Q: The target is a bacterial DUF501 domain-containing protein: MVSEYEMKILAEQLGRLPREVRAIERYCPLGHPQVIRVYPLIGEKPFPTLFWLTCPSLIQQISRLEYQGVIEIVERLVQVDVSFRARYHKDHRTYITERWAELSEDDRRWVEAKGLRLVFMERGIGGVRDWDTVKCLHMHYAHHQARENVIGRWLDDHYAIVECQAKS

The starting binder is a nanobody, numbered sequentially along its chain: QVQLVESGGGLVQAGGSLRLSCAASGSIFSISSMGWYRQAPGKQRELVAAIFFDGGTEYADSVKGRFTLSRDNAKNTVYLQMNSLKPEDTAVYYCNVRSILEYWGQGTQVTVSS

The predicted pose of the binder on its target:
Amino acid sequence: MVSEYEMKILAEQLGRLPREVRAIERYCPLGHPQVIRVYPLIGEKPFPTLFWLTCPSLIQQISRLEYQGVIEIVERLVQVDVSFRARYHKDHRTYITERWAELSEDDRRWVEAKGLRLVFMERGIGGVRDWDTVKCLHMHYAHHQARENVIGRWLDDHYAIVECQAKS
Amino acid sequence: QVQLVESGGGLVQAGGSLRLSCAASGSIFSISSMGWYRQAPGKQRELVAAIFFDGGTEYADSVKGRFTLSRDNAKNTVYLQMNSLKPEDTAVYYCNVRSILEYWGQGTQVTVSS
């Protein structure tokens, strides 16, 4: 479903060709790919990350927030705010459900036969085993842009994160 | 697979200088940011400096004016020039790469004697 032309754009954005791309979930206002969905099994190994940011500007903006200590701020919110934590845990469950459904029936059988089911069922967004922790912001922002994610929404509410736009 | 290799650590007298290097072996995304953290015994890891793919930098307040971070994109290498070193700069220094994927080095010891 992703065209050869779009795959070339993704390779330029990332500096290498991404593997197992299933869809472009979001384009920026200039029409460039911004979020992709990736098959969660790559080369017979679990790849528990379903959505990736591809826009270089967004990736840098999120990385800047990470270096500024925003991961720790959001993790503290998860640990002290019961309502925020409940929504965050729902985001993990929704993500896990969608990731499992992404696998073909044959690949689900293969995953179970290899004893890898728990990786898919228990690893949350960003690969975390403890759902009260936050490993990175990129995966939450990608999830927010493609679906719903409480961390991604919180980031938009608290920081001026800007999508690529036509210059006026 | 990406491995980050730190070098340049060691023992130095207060007021001295060291230059840390961190080279990425393997393919990293060209849009990656690179940085240094440090951790002293009994303390939490803290940011020292970060450099973004557009060349922008951020420094911890405790190192501003003394440390300089630079990047050689052709070599996938970041350098931390550390001048006017103080005993409180003693720590294990860790290289970090951030993008949609994150990598950490194994650390290099910096010891500043008074």
């Amino acid at each position: 479903m992703v065209s050869e032309y779009e795959m070339k754009i993704l390779a330029e954005q990332l500096g290498r060709l991404p593997r197992e791309v299933r869809a472009i979930e979001r384009y920026c206002p200039l029409g460039h790919p911004q979020v992709i969905r990736v098959y969660p099994l790559i080369g017979e190994k679990p790849f528990p990350t379903l959505f990736w940011l591809t826009c270089p500007s967004l990736i840098q903006q999120i990385s800047r927030l990470e270096y500024q200590g925003v991961i720790e701020i959001v993790e503290r919110l998860v640990q002290v705010d019961v309502s925020f934590r409940a929504r965050y845990h729902k985001d993990h469950r929704t993500y896990i459900t969608e990731r499992w459904a992404e696998l073909s029936e044959d690949d689900r059988r293969w995953v179970e036969a290899k004893g890898l089911r728990l990786v898919f069922m228990e690893r949350g967004i960003g690969g975390v085993r403890d759902w009260d922790t936050v490993k990175c912001l990129h995966m939450h922002y990608a999830h927010h842009q493609a679906r719903e994610n409480v961390i991604g929404r919180w980031l938009d509410d608290h920081y001026a994160i800007v999508e690529c736009q036509a210059k006026s | 697979q990406v491995q980050l290799v730190e070098s340049g650590g060691g023992l130095v007298q207060a007021g001295g200088s060291l230059r840390l290097s961190c080279a990425a072996s393997g393919s990293i995304f060209s849009i990656s940011s690179m940085g240094w953290y440090r951790q002293a015994p009994g303390k939490q890891r803290e940011l020292v400096a970060a450099i973004f793919f557009d060349g922008g930098t951020e420094y911890a307040d405790s190192v501003k004016g003394r440390f300089t971070l630079s990047r050689d994109n052709a070599k996938n290498t970041v350098y931390l020039q550390m001048n006017s070193l103080k005993p409180e700069d003693t720590a294990v220094y860790y290289c970090n790469v951030r993008s949609i994927l994150e990598y950490w080095g194994q650390g290099t010891q910096v010891t500043v004697s008074s």

Where does it sit?

A: On helices carrying target Gln60, Arg64, Glu66 and Tyr67, and around nearby Trp52. All structures and binding effects here are computed rather than measured, and may be mistaken.

Q: What about glycine in place of both binder Ser30 and Ser99?

A: Their backbones, in CDR1 and CDR3, hydrogen-bond to target Leu14 and His138 respectively. The variant is predicted to bind better and becomes the current lead. Both bonds persist, and binder Asn96 now rests against target Tyr67. Glycine may let the loops settle more comfortably.

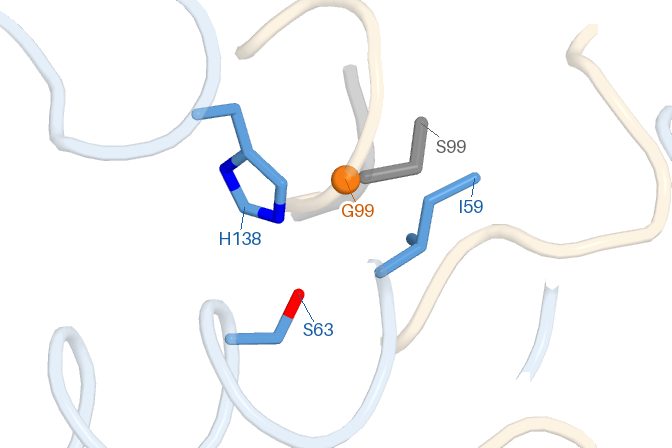
Glycine in place of Ser99 near target Ile59, Ser63 and His138, with the old side chain gray, the new orange and the target blue. Here and below, any dashes link polar atoms that lie close in one sampled model; the discussion ignores those that don't recur across predictions.

Q: Lysine in place of Asn96 and alanine in place of Val97?

A: In CDR3, Asn96 hydrogen-bonds to target Tyr67, which Val97 only grazes. This ranks far worse than the current lead. No reliable pose emerges; perhaps lysine is too long to fit beside that ring.

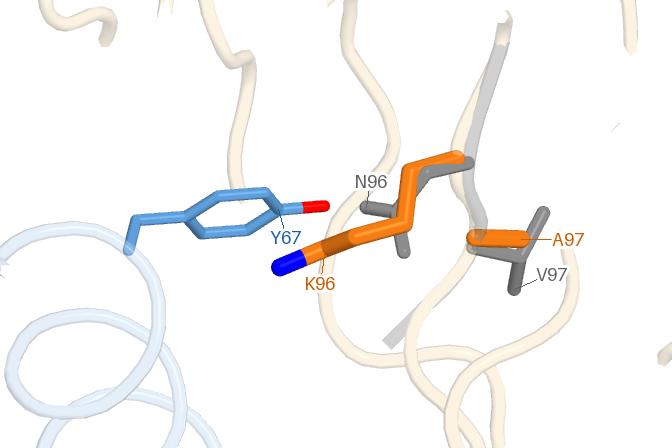
The Asn96 and Val97 replacements, overlaid on the earlier pose beside target Tyr67.

Q: Valine in place of Gly30 and tyrosine in place of Arg98?

A: Gly30 bonds to target Leu14, while CDR3's Arg98 lies against target Tyr67 and salt-bridges Glu66. The calculation strongly disfavors this pair. The binder repositions, with Tyr98 against target Arg19 and Ile42, and Val30 brushing target Glu66. Losing the charge pair or crowding CDR1 could be responsible.

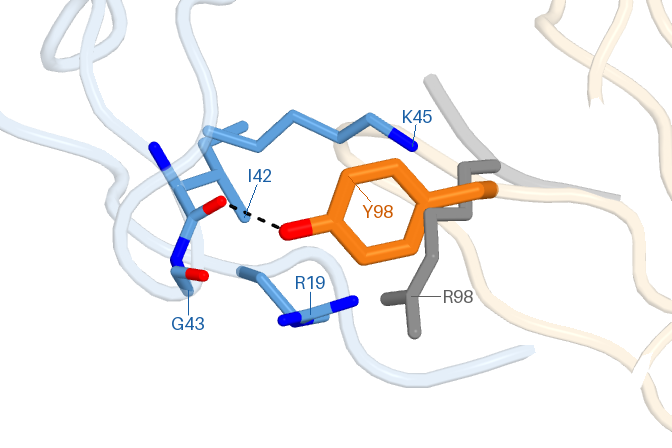
Tyrosine in place of Arg98 near target Arg19 and Ile42, with the old binder overlaid on the new pose.

Q: Phenylalanine in place of Leu101 and threonine in place of Glu102?

A: These CDR3 residues scarcely reach target Met139 and Lys135, respectively. The variant is superior by the score, and both replacements join the current lead. Phe101 nestles against target Phe47, Trp52 and Met139, while Thr102 skims target Glu66 and Cys136. The ring probably fills this hydrophobic patch better, though neither change is isolated.

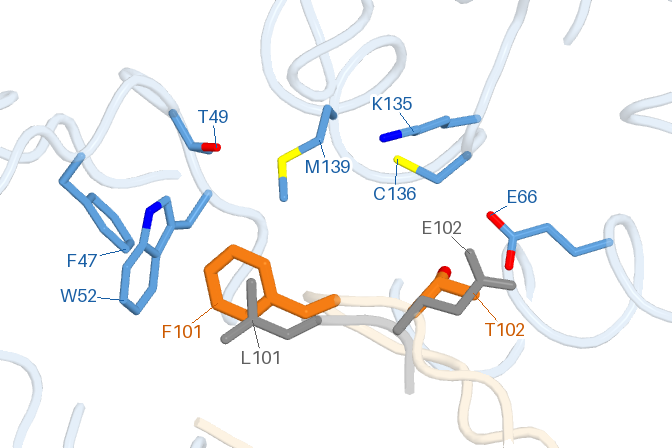
The Leu101 and Glu102 replacements near target Phe47, Trp52, Glu66 and Met139.

Q: Valine in place of Met34, asparagine in place of Gly99 and serine in place of Phe101?

A: CDR1's Met34 grazes target Tyr67, Gly99 bonds to target His138, and Phe101 covers the hydrophobic patch. Predicted binding is much worse. The first two contacts survive, but Ser101 hardly reaches the target, and binder Phe29 and Ile100 lose some packing. New backbone bonds to target Tyr67 apparently cannot offset the lost hydrophobic contact.

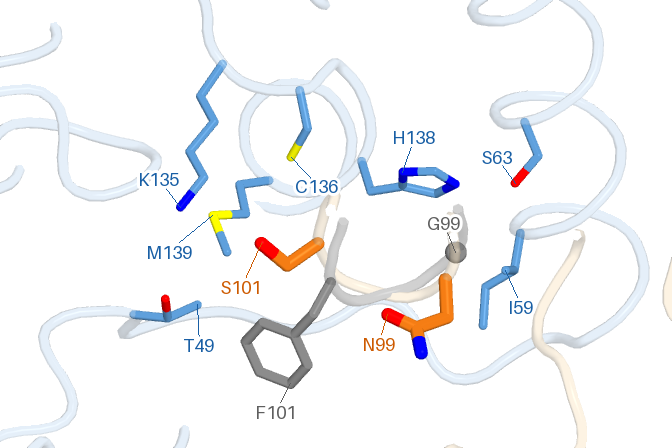
The Phe101 and Gly99 replacements near target Lys135, His138 and Met139.

Q: Tyrosine in place of Phe53, asparagine in place of Asp54 and phenylalanine in place of Asn96?

A: In CDR2, Phe53 leans on target Pro56 and Gln60, and Asp54 hydrogen-bonds to that glutamine; Asn96 bonds to target Tyr67. The result is far inferior by the score. Its placement is uncertain, so crowding at binder position 96 is only one possible cause.

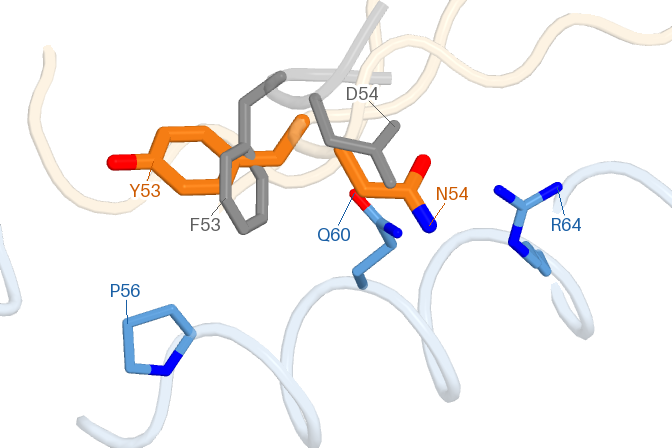
The Phe53 and Asp54 replacements, overlaid on the earlier pose near target Pro56, Gln60 and Arg64.

Q: Asparagine in place of Ser27, with phenylalanine in place of Asn96?

A: CDR1's Ser27 hydrogen-bonds to target Arg16, and Asn96 to target Tyr67. This ranks far worse, with no dependable pose. Every variant enlarging Asn96 shares that fate, suggesting a need for something small and polar.

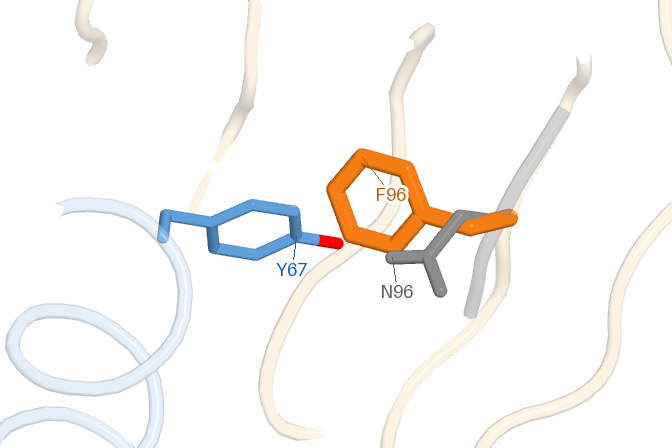
Phenylalanine in place of Asn96, overlaid on the earlier pose beside target Tyr67.

Q: Alanine in place of Glu58 and threonine in place of Phe101?

A: CDR2's Glu58 salt-bridges target Arg64 and hydrogen-bonds to Gln68, while Phe101 sits on the hydrophobic patch. The pair is heavily disfavored by the calculation. No convincing arrangement appears, possibly because two separate footholds go at once.

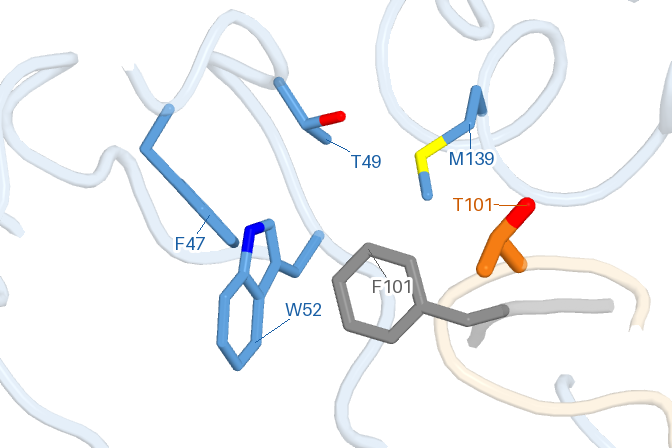
Threonine in place of Phe101, overlaid on the earlier pose near target Phe47, Trp52 and Met139.

Q: Asparagine in place of Ser27, with alanine in place of Arg98?

A: Ser27 bonds to target Arg16, and Arg98 engages target Glu66 and Tyr67. This variant is predicted to bind far worse. Asn27 still touches its partner without the hydrogen bond, and Ala98 barely reaches either of its own. The missing salt bridge is a likely contributor.

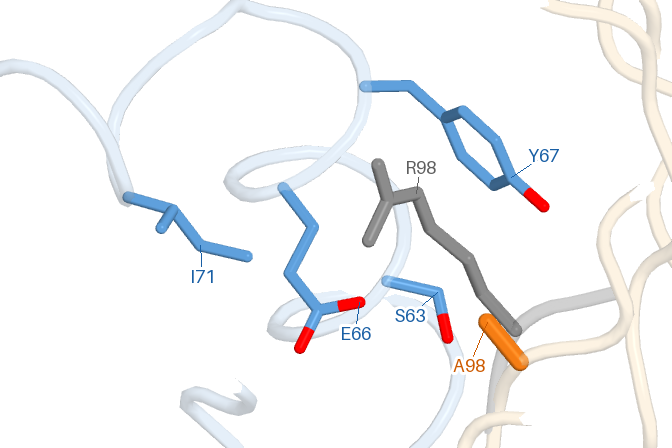
Alanine in place of Arg98 near target Glu66 and Tyr67.

Q: Glutamate in place of Phe52 and valine in place of Phe101?

A: CDR2's Phe52 lies along target Gln60, Ser63, Arg64 and Tyr67; Phe101 meets the patch around target Trp52. By the score, this is greatly inferior. The binder cannot be placed with confidence, plausibly because removing both rings sacrifices too much nonpolar surface.

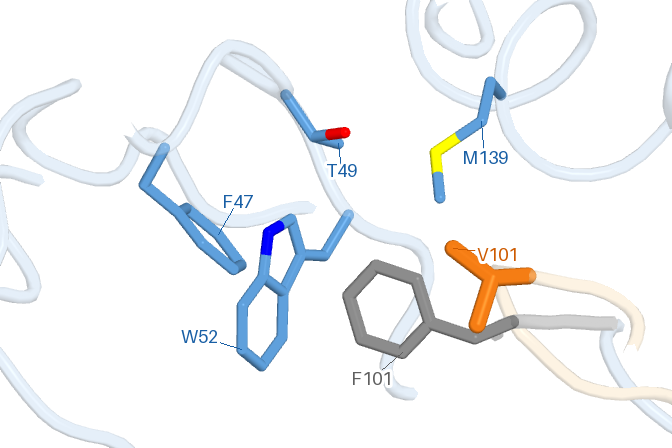
Valine in place of Phe101, overlaid on the earlier pose near target Phe47, Trp52 and Met139.

Q: Proline in place of Phe29 and tyrosine in place of Ser33?

A: In CDR1, Phe29 presses against target Leu14, Arg16 and Trp52, while Ser33 skims target Ser63 and Tyr67. The variant ranks much worse. Tyr33 meets target Ser63, but Pro29 loses target Leu14, and binder Ile31 loses its packing. Either replacement might distort the loop.

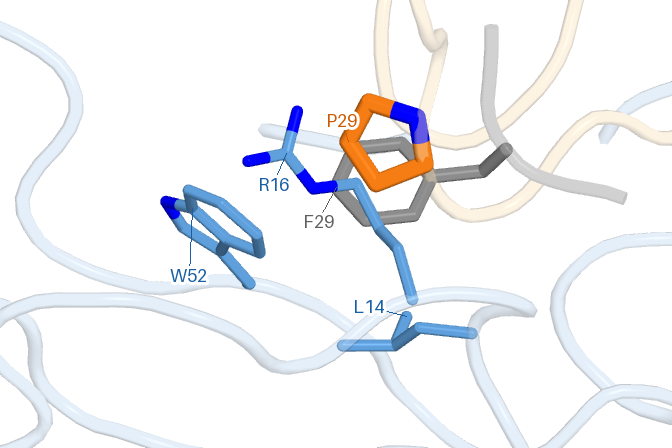
Proline in place of Phe29 near target Leu14, Arg16 and Trp52.

Q: Threonine in place of Ser33, glutamate in place of Phe53 and glutamine in place of Glu58?

A: Ser33 has only glancing contacts, Phe53 touches target Pro56 and Gln60, and Glu58 holds target Arg64 and Gln68. The ranking is about the same, so the current lead stays. Glu53 and Gln58 give up those partners, while Thr33 gains packing and a backbone bond with target Tyr67. Gains may balance losses.

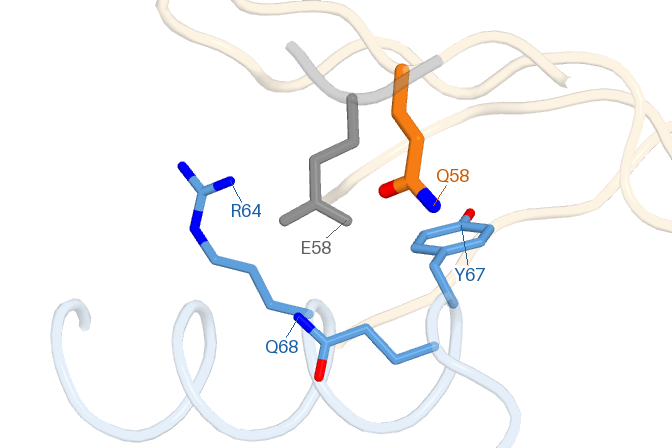
Glutamine in place of Glu58 near target Arg64, Tyr67 and Gln68.

Q: Tryptophan in place of Ser27 and leucine in place of Phe52?

A: Ser27 bonds to target Arg16, and Phe52 spans the target helix from Gln60 to Tyr67. Predicted binding is essentially unchanged, and neither is kept. Trp27 leans on the arginine, and Leu52 retains the ring's partners, suggesting that an aliphatic side chain can serve there.

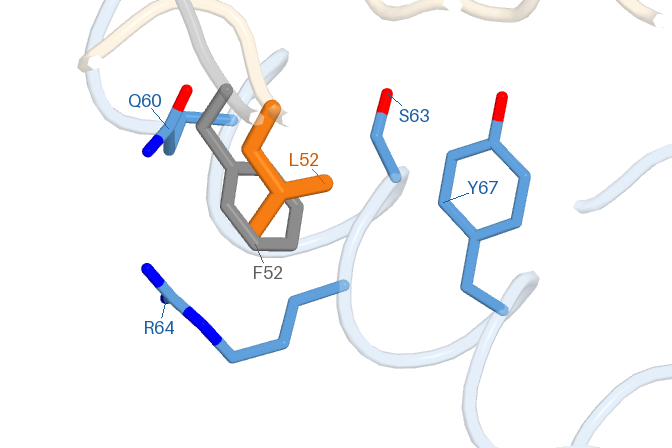
Leucine in place of Phe52 near target Gln60, Ser63, Arg64 and Tyr67.

Q: Leucine in place of Phe52, with lysine in place of Arg98?

A: Both old residues touch target Tyr67, and Arg98 also pairs with target Glu66. The calculation strongly disfavors this variant and finds no trustworthy pose. Since Leu52 is tolerated alongside Trp27, suspicion falls on lysine, which keeps the charge but lacks arginine's flat, hydrogen-bonding tip.

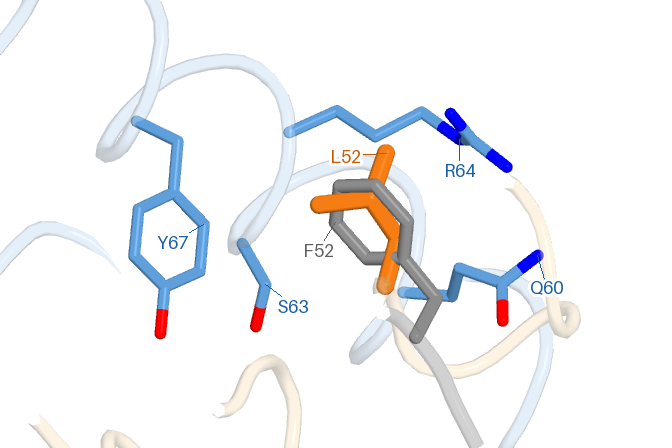
Leucine in place of Phe52, overlaid on the earlier pose near target Gln60, Arg64 and Tyr67.

Q: Asparagine in place of Ala50, methionine in place of Ile100 and leucine in place of Phe101?

A: CDR2's Ala50 abuts target Tyr67, CDR3's Ile100 contacts target Trp52 and Ile59, and Phe101 occupies the adjoining patch. Binding is predicted to be far worse. No pose is reliable; side-chain shape or added polarity beside the tyrosine could matter.

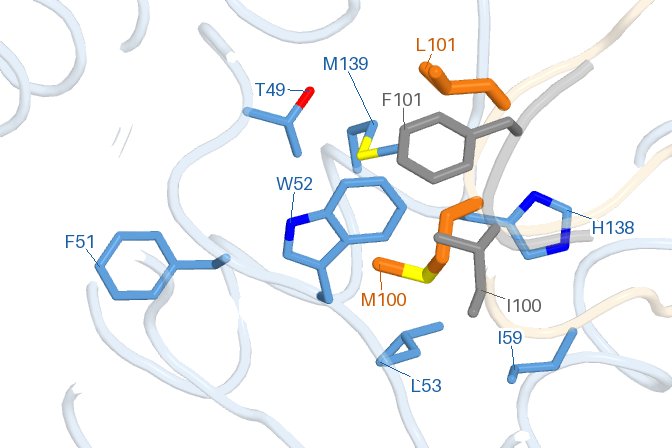
The Ile100 and Phe101 replacements near target Trp52, Ile59 and Met139.

Q: Proline in place of Ser32, glycine in place of Ser33 and isoleucine in place of Phe53?

A: CDR1's Ser32 has no stable partner, Ser33 grazes target Ser63 and Tyr67, and Phe53 rests on target Pro56 and Gln60. This ranks better and becomes the current lead. Binder Ile31, Pro32 and Ile53 gain backbone hydrogen bonds with target Gln60, and Gly33 with target Tyr67, although Ile31 loses packing. A reshaped CDR1 may fit the helix better, but no single replacement can take the credit.

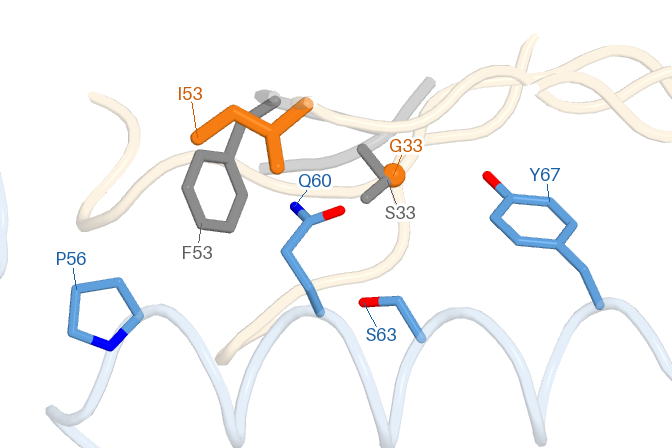
The Phe53 and Ser33 replacements near target Pro56, Gln60, Ser63 and Tyr67.

Q: Which design is best overall?

A: That one, which is predicted to bind far better than the start, with a confidently modelled interface. It carries Gly30, Pro32, Gly33, Ile53, Gly99, Phe101 and Thr102: QVQLVESGGGLVQAGGSLRLSCAASGSIFGIPGMGWYRQAPGKQRELVAAIFIDGGTEYADSVKGRFTLSRDNAKNTVYLQMNSLKPEDTAVYYCNVRGIFTYWGQGTQVTVSS

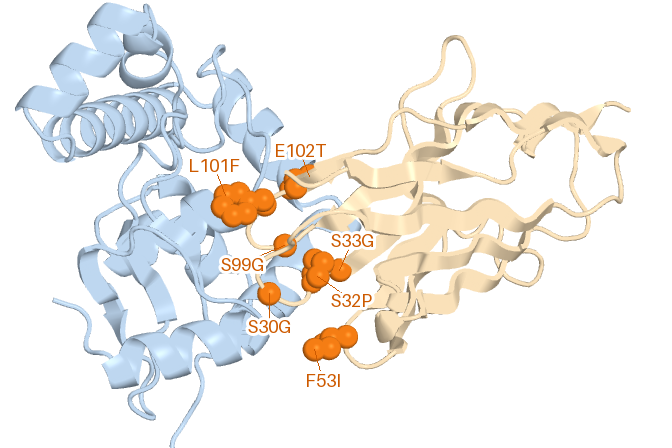
The whole final complex, target pale blue and binder pale orange, with side chains that differ from the start as orange spheres.

Q: What does this target want from a binder?

A: The predictions favor hydrophobic cover around target Trp52, from binder Phe29, Ile100 and an aromatic ring at 101. They favor surrounding target Tyr67 with binder framework residues Tyr37 and Leu47, small Ala50, a hydrophobic residue at 52 and compact, polar Asn96, while Arg98 reaches target Glu66. Glycines at binder positions 30, 33 and 99 and proline at 32 suit the backbone bonding, and positions 53 and 58 appear more adaptable.

They disfavor variants with bulk at binder position 96, smaller residues at 101, proline at 29, or substitutes for Arg98, even lysine. Because the replacements always come in groups, each preference remains an inference.